A protein surface crowded with both acidic and basic side chains poses a difficult problem, because a binder must repay the cost of stripping water from every charged group it covers. The surface in this case belonged to bacterial adenylate kinase, and the binder was a 120-residue nanobody. All structures and outcomes were computed rather than measured, so each effect on binding should be read as a prediction.

Target sequence: MLTRVVILGLIGAGKGTQAVRVAEERDIVHISTGDMFRAAATAGTELGLRARGYMERGELVPDQVTIDMLLERISEPDAEGGFILDGFPRTGGQAEALERALAERGLGVDVVTRIEVPQEVLLDRIAKRADLEGRTDDRPEVAAERLRVQRTGIEDVARFYGARGVLVVVDGVGSVDEVAARLSEALDRVSPRVETA

Starting nanobody: QLQLVESGGGLVQPGGSLRLSCEASGFTFRYSSMGWYRQAPGKQRELVAYITTSRNTAYADSVKGRFTISRDNAKNTVYLQMNSLRPEDTAIYYCAKDPDDDGDDGGPYWGKGTPVTVSS

Predicted complex (target, then binder):
Amino acid sequence: MLTRVVILGLIGAGKGTQAVRVAEERDIVHISTGDMFRAAATAGTELGLRARGYMERGELVPDQVTIDMLLERISEPDAEGGFILDGFPRTGGQAEALERALAERGLGVDVVTRIEVPQEVLLDRIAKRADLEGRTDDRPEVAAERLRVQRTGIEDVARFYGARGVLVVVDGVGSVDEVAARLSEALDRVSPRVETA
Amino acid sequence: QLQLVESGGGLVQPGGSLRLSCEASGFTFRYSSMGWYRQAPGKQRELVAYITTSRNTAYADSVKGRFTISRDNAKNTVYLQMNSLRPEDTAIYYCAKDPDDDGDDGGPYWGKGTPVTVSS
Repeated sequence: MLTRVVILGLIGAGKGTQAVRVAEERDIVHISTGDMFRAAATAGTELGLRARGYMERGELVPDQVTIDMLLERISEPDAEGGFILDGFPRTGGQAEALERALAERGLGVDVVTRIEVPQEVLLDRIAKRADLEGRTDDRPEVAAERLRVQRTGIEDVARFYGARGVLVVVDGVGSVDEVAARLSEALDRVSPRVETA
Repeated sequence: QLQLVESGGGLVQPGGSLRLSCEASGFTFRYSSMGWYRQAPGKQRELVAYITTSRNTAYADSVKGRFTISRDNAKNTVYLQMNSLRPEDTAIYYCAKDPDDDGDDGGPYWGKGTPVTVSS
């Protein structure tokens, strides 16, 4: 009955797509921190206005503001059955803070899935995606630097959760369906679903 | 190619209603969060309504209770039902696809927009 999932992956790994698939298959809500911040930008809540202030100034939203928004989000009725979190944590410090905040509520992350894709494949996917979306401003060296920065943080997150025994690594090379099948199998080994028709 | 085609705009009297539609193609629609933005003359473009892949919604304070965003994943279409329209709602309305949340910072992909005029 594990229902609190974190999905990790570098840009181009297909993390968001796989999070949607997991949410559908396990009847849990997909929570993207990007979606959460965009929703806050339109809402007049105290936390939303604080987050918007940082974003408008080009500053990073403080980790505690992000965690407070996430805690409010997971308290909503649609998240009672569980959730898959996409986009946070991105650093070891964020992972520690998230676990501390969840523990105060008698909760915790039940499983962390890391989708791994070789850097050459990631760069190719990023380039193809930019072409398909009509974007021409991403150069390969810019994409490579973004991957380098992200990899350091994701490795720290994976180390934190790996030490806690909840990390599962999944090969992200292949079709959406092939990767989804591997992810589903990995999750079933750790958190078997109760299937319903 | 990625395309967002808005329709349903037009001229309407205050208190009236319009339903905007946005048909999407060139990407897997159900994997993307979608939004409606608007831009009035001389103002910056603002997010009006937003719907996630899990169908969670958010609205600007100025439209809460009057506008409803929805999506039909089978038709690759996002809708904006606009009720109790006011002259202040006059703007070009844009359908938007979220950037890929895999770390893309380029902002939304925009449609061409559909004009809405609320005038007595």

Numbering ran sequentially along each chain, not by an antibody scheme. Each candidate carried edits to the nanobody and was compared with the working design, the best one up to that point.

Candidate 1 combined Y50K in CDR2 with D102R in CDR3. Y50 had packed against and hydrogen-bonded to target D35 and R38, while D102 had touched target I11 and bonded to the G12 backbone. Were the binder to take on both edits, the predicted result would be a large loss of binding. No reliable pose emerged. Lysine near target R38 may have been repelled, but the charge reversal at 102 could also have been responsible.

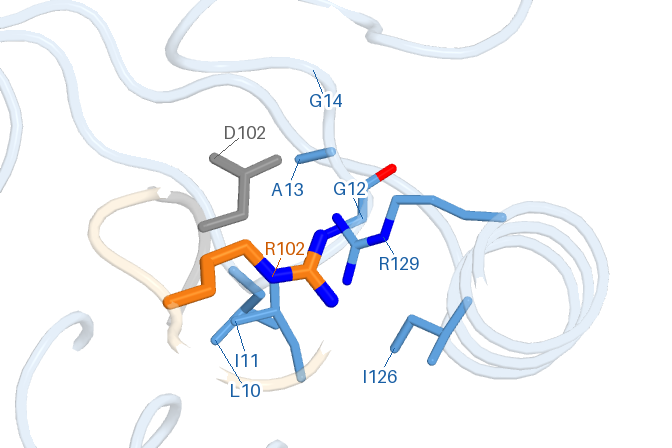
D102R is laid onto the earlier pose near target I11, G12 and R129, with the old side chain gray, the new one orange and target residues blue. These views use one predicted model apiece and draw its polar contacts as dashes; some don't hold up in repeat predictions, and the text doesn't count them.

Candidate 2 introduced S33H in CDR1, where serine had hydrogen-bonded to target D35. Put simply, the edit was predicted to make the binder stick far less tightly. The nanobody could not be placed with confidence, perhaps because an imidazole ring needed more room than the small hydroxyl.

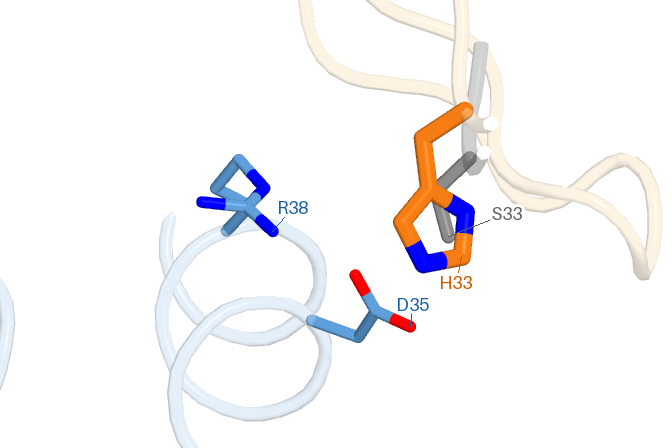
S33H is shown beside target D35 and R38.

Candidate 3 paired Y31H with S33R in CDR1. Y31 had rested on the target helix bearing T17, V20 and R21, and S33 had bonded to target D35. Carrying these edits, the modelled complex appeared far less stable than that of the working design. Its geometry was uncertain. Although arginine complemented D35 in charge, its bulk, the smaller ring at 31, or both may have outweighed that attraction.

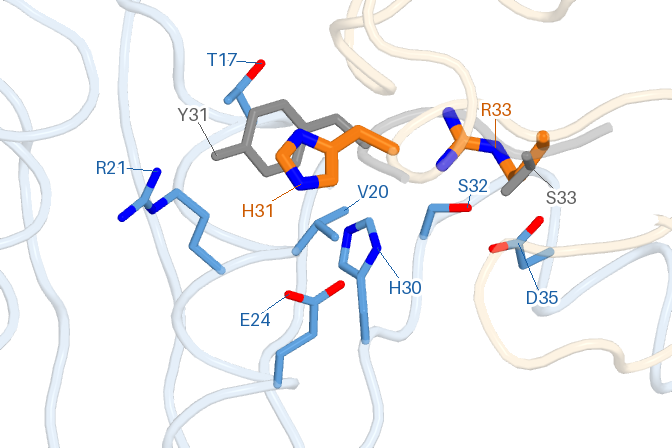
Y31H and S33R are shown with target T17, V20, R21 and D35.

Candidate 4 made the CDR2 edit T53S. Threonine had packed against target V20 and hydrogen-bonded to target H30. With serine there, the expected result was a loss of binding, and no dependable pose was found. Serine kept the hydroxyl but lacked the methyl group, suggesting that the methyl supplied packing or oriented the hydrogen bond.

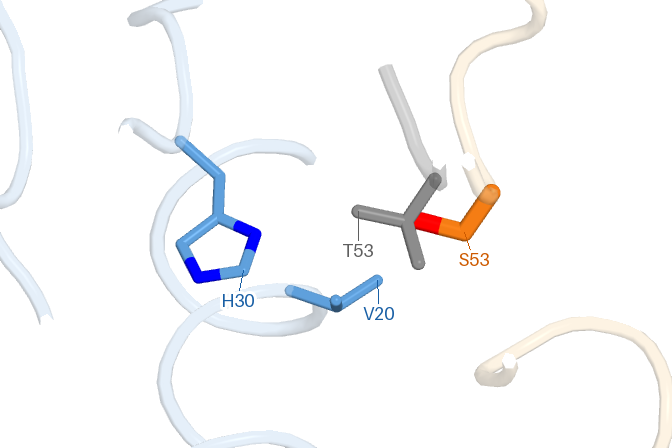
T53S is shown with target V20 and H30.

Candidate 5 neutralized two CDR3 acids through D101N and D102Q. D101 had only grazed target K15 and G16, whereas D102 had contacted target I11 and G12. The pair was predicted to make the binder hold much less tightly. No trustworthy contacts could be assigned. The loop's negative charge may have mattered, although neither edit was tested alone.

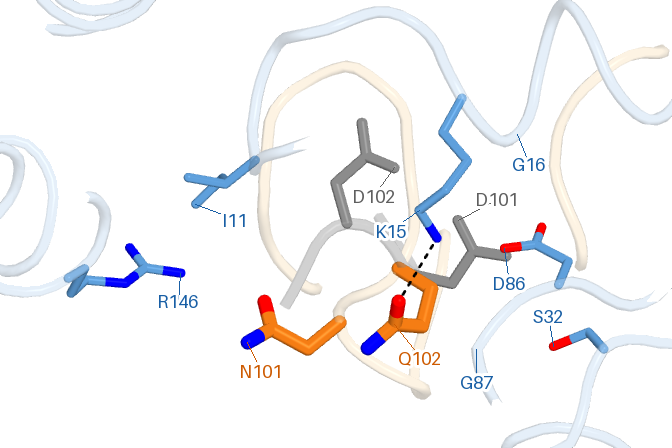
D101N and D102Q are shown near target I11, K15, G16 and R146.

Candidate 6 carried N56Y in CDR2, replacing an asparagine that had hydrogen-bonded to target R73 and D78. With this edit, the modelled complex appeared more stable, and the candidate became the working design. Y56 lay against target R73 and E76 and hydrogen-bonded to E76. Elsewhere, binder D101 gained a salt bridge to target R129, and binder Y109 met target E133. The ring probably offered a broader packing surface while retaining a polar tip.

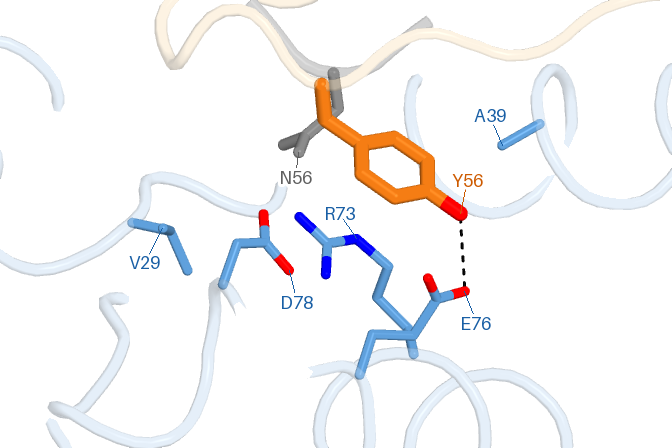
N56Y is shown with target R73, E76 and D78.

Candidate 7 joined Y50Q and Y59H in CDR2. Y50 had engaged target D35 and R38, while Y59 had only brushed target T42 and A43. The predicted result of adopting both was improved binding, and both were carried forward. Q50 kept only packing against D35, and H59 remained peripheral. Binder Y56 and D101 lost hydrogen bonds to target E76 and G12, respectively, and binder D104 approached the like-charged target D137. These contacts did not explain the gain.

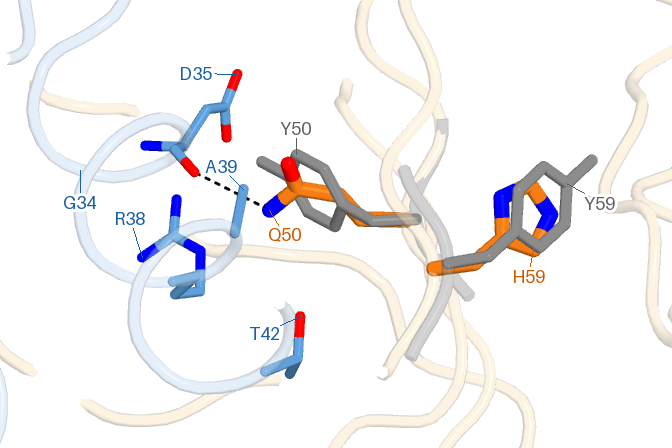
Y50Q and Y59H are shown with target D35, R38 and T42.

Candidate 8 placed S33K at the serine that bonded to target D35. In short, lysine was predicted to loosen the binder's hold greatly, and no credible pose was obtained. Together with the histidine and arginine variants, this suggested that small size mattered more here than complementary charge.

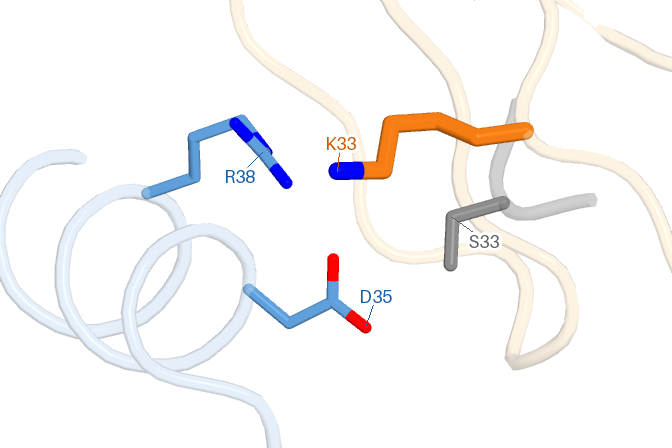
S33K is shown beside target D35 and R38.

Candidate 9 combined the reversion Q50Y with Y56R. Q50 had touched target D35, and Y56 had lain against target R73 and E76. Carrying both edits, the computed complex appeared less stable. Y50 recovered its bonds to target D35 and R38, and R56 formed a salt bridge with E76 but sat against the positive R73. Although two hydrogen bonds to the target backbone appeared elsewhere, binder T53 and S54 lost theirs to target H30, and S54 left target V29. That loosening along the target strand may have outweighed the gains.

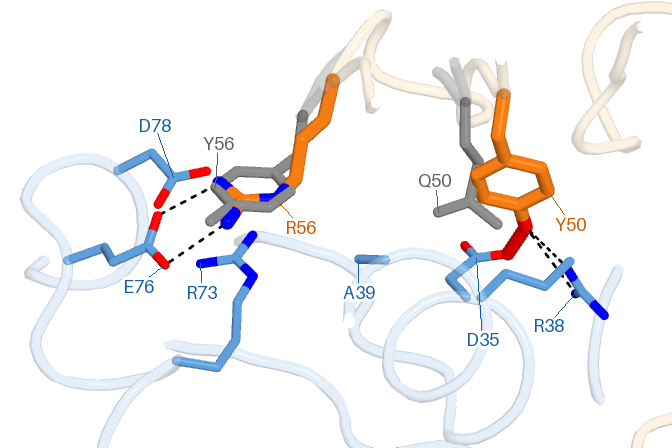
Q50Y and Y56R are shown with target D35, R38, R73 and E76.

Candidate 10 lengthened a CDR3 acid through D104E. Aspartate had formed salt bridges with target R129 and R135, close to target D137. Were the binder to adopt glutamate, weaker binding would be expected. E104 made neither bridge and merely skimmed target R146, which lost its bond to the backbone of binder G103. The extra methylene apparently moved the charge out of register.

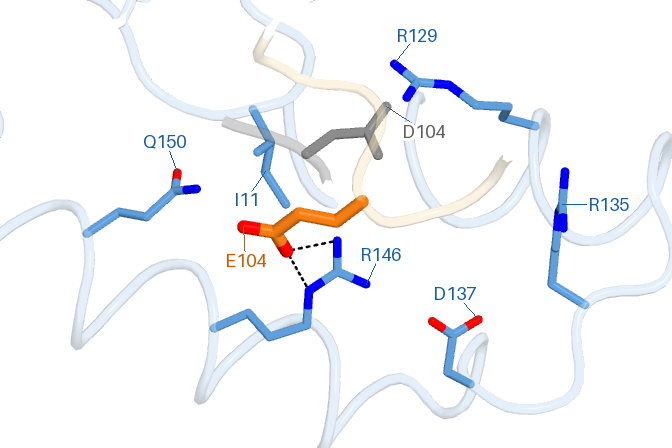
D104E is shown among target R129, R135, D137 and R146.

Candidate 11 brought P99V and D101N into CDR3. P99 had packed against target R38, and D101 now hydrogen-bonded to target T33 and G34, near the acidic D86. Put simply, the edits were predicted to make the binder stick less tightly. The pose changed, and neither new residue held a persistent target contact. Either the lost aspartate bonds or the release of proline's backbone constraint could have contributed.

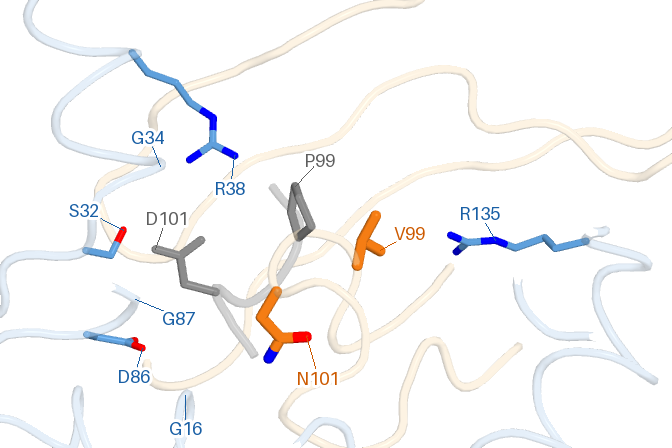
P99V and D101N are shown near target G34, R38 and D86.

Candidate 12 used Y31N to remove the ring that covered target T17, V20 and R21. With asparagine there, the modelled complex appeared far less stable and had no well-defined arrangement. As with the earlier histidine variant, a smaller polar residue probably could not cover this helical face.

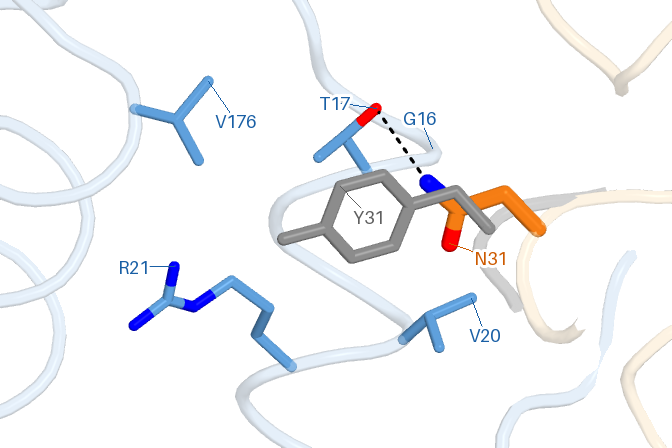
Y31N is shown with target T17, V20, R21 and V176.

Candidate 13 introduced T53V at the threonine contacting target V20 and H30. The predicted result of this exchange was a large loss of binding, with no reliable placement. Valine preserved the branched shape but could not bond to H30 through its side chain. Read alongside T53S, this implied that both the hydroxyl and the methyl were needed.

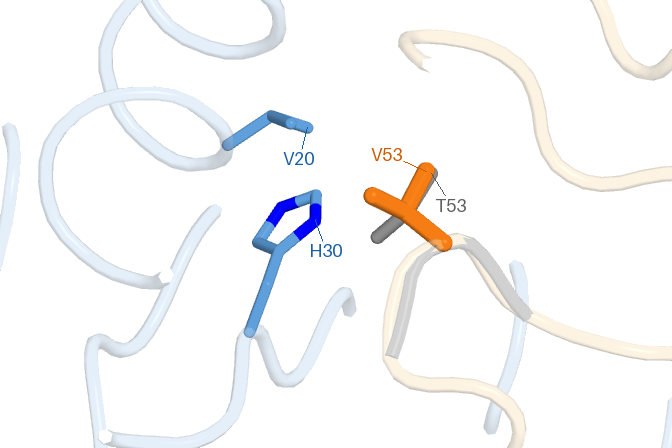
T53V is laid onto the earlier pose beside target V20 and H30.

Candidate 14 combined D98F and P99R in CDR3. Both old residues had packed against target R38, and D98 had also formed a salt bridge with it while lying near the like-charged target D35. Together, the edits were predicted to make the binder stick more tightly, and they entered the working design. F98 lay against R38, and R99 against target R135 despite their shared charge. Binder Q50 and Y56 gained hydrogen bonds to target R38 and E76, respectively, while binder G103 lost its bond to target R146. Phenylalanine may have relieved repulsion from D35 while still covering R38, but its contribution was not isolated.

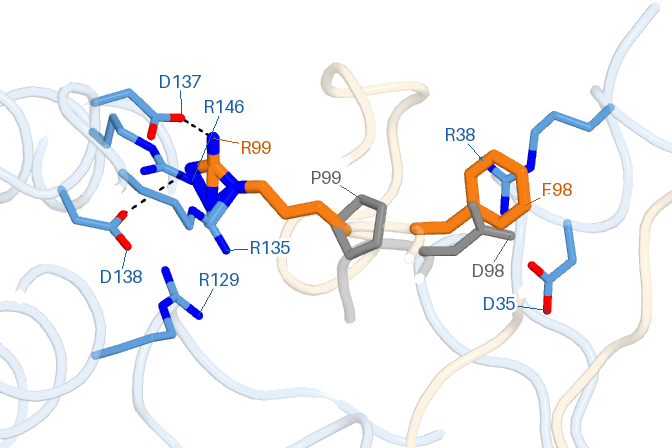
D98F and P99R are shown with target D35, R38 and R135.

Candidate 15 paired Y56R with the reversion R99P. Y56 had contacted target R73 and E76, and R99 had touched target R135. Carrying both edits, the modelled complex appeared about as stable as before, so the working design was retained. R56 bridged to E76 beside R73, P99 scarcely reached R135, and binder S54 lost its contacts with target V29 and H30. The edits may have been individually neutral or may have offset each other.

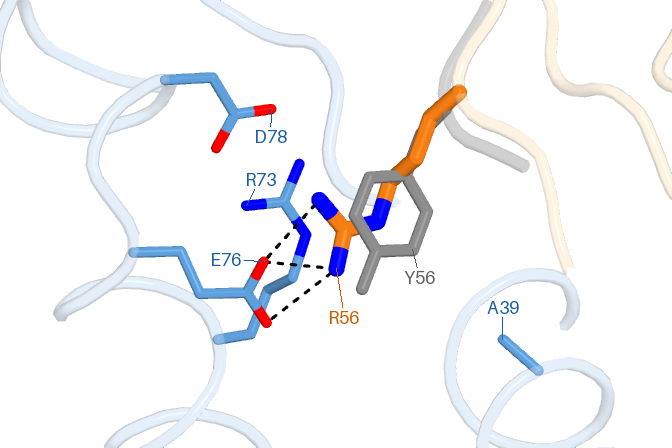
Y56R is shown with target R73, E76 and D78.

Candidate 16 carried R99Q and D102P. R99 had rested on target R135, and D102 by then formed a salt bridge with target R146. Were the binder to take on this pair, a large loss of binding would be expected. No convincing pose remained. Proline may have distorted the loop, although every candidate that replaced D102 had fared similarly, always alongside another edit, which pointed tentatively to the lost acid.

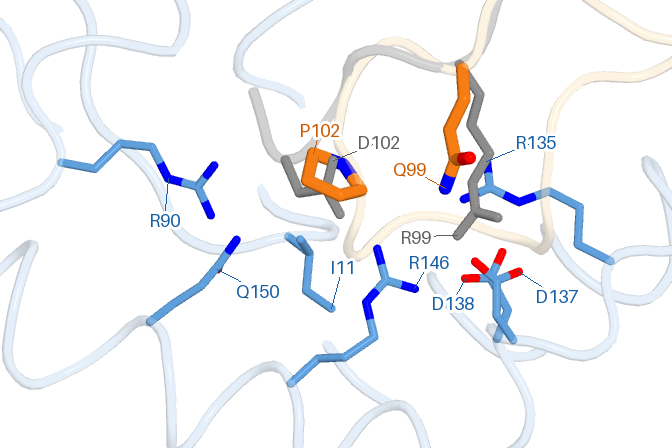
R99Q and D102P are laid onto the earlier pose near target R135 and R146.

Candidate 17 made the edit Q50L, where glutamine had hydrogen-bonded to target R38 and the backbone of target D35. Leucine was predicted to make the binder hold more tightly and was carried forward. L50 packed against target R38 and A39, while binder Y109 lost contact with target E133. A nonpolar side chain probably suited the alanine and the arginine's aliphatic stem, without the cost of burying an amide.

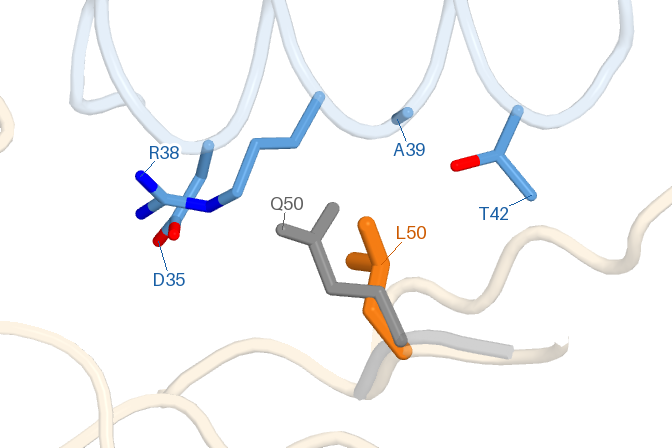
Q50L is shown with target D35, R38, A39 and T42.

Candidate 18 combined F98W and G103R in CDR3. F98 had covered target R38, whereas G103 had no lasting target contact. With these edits, the computed complex appeared about as stable as that of the working design, and they were not kept. W98 still covered R38, and R103 formed a salt bridge with target D137 amid target R129, R135 and R146. Repulsion from those arginines may have cancelled the new attraction.

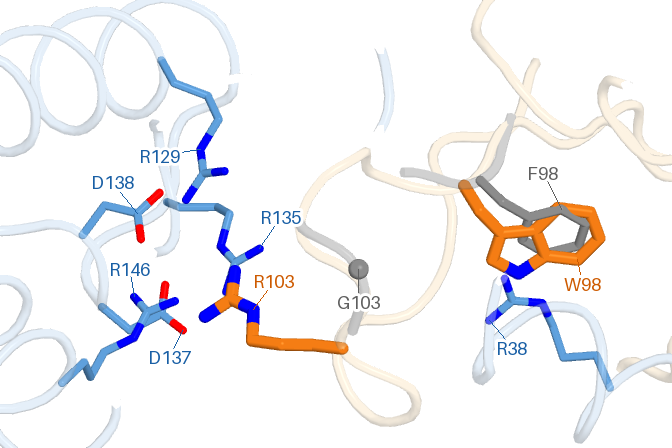
F98W and G103R are shown near target R38, R135 and D137, with the old binder laid onto the new pose.

The best design overall was candidate 17, which differed from the start by Y50L, N56Y, Y59H, D98F and P99R. It was predicted to bind far better than the start, with a confidently modelled interface.

Final nanobody: QLQLVESGGGLVQPGGSLRLSCEASGFTFRYSSMGWYRQAPGKQRELVALITTSRYTAHADSVKGRFTISRDNAKNTVYLQMNSLRPEDTAIYYCAKFRDDDGDDGGPYWGKGTPVTVSS

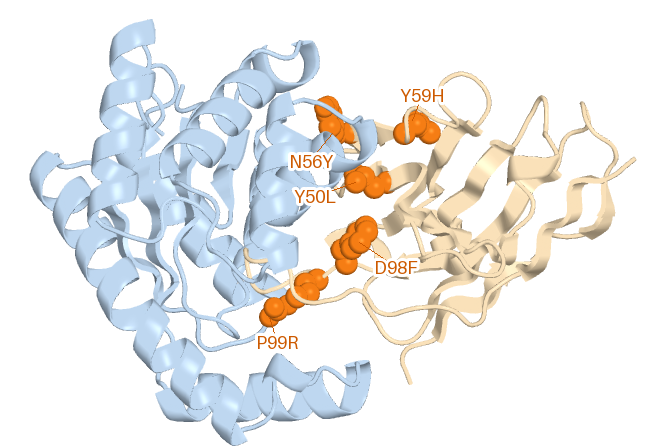
The whole final complex is shown with the target pale blue, the binder pale orange and the side chains that differ from the start as orange spheres.

The predictions favored a closely fitted core: binder Y31 across target T17, V20 and R21, a small hydroxyl at binder 33 for target D35, and threonine at 53 for target V20 and H30, with binder S54 bonding to the same strand. Around it, they favored uncharged packing against charged target residues, with leucine at 50 on R38 and A39, tyrosine at 56 on R73 and E76, and, less certainly, an aromatic ring at 98 on R38. Salt bridges from binder R30 and K97 to target E24 and E133, respectively, were present but untested. In CDR3, aspartate was preferred to glutamate at 104, and paired edits argued for keeping the aspartates at 101 and 102. The changes to avoid were bulk at 33, a smaller polar residue at 31, and the loss of either the methyl or the hydroxyl at 53.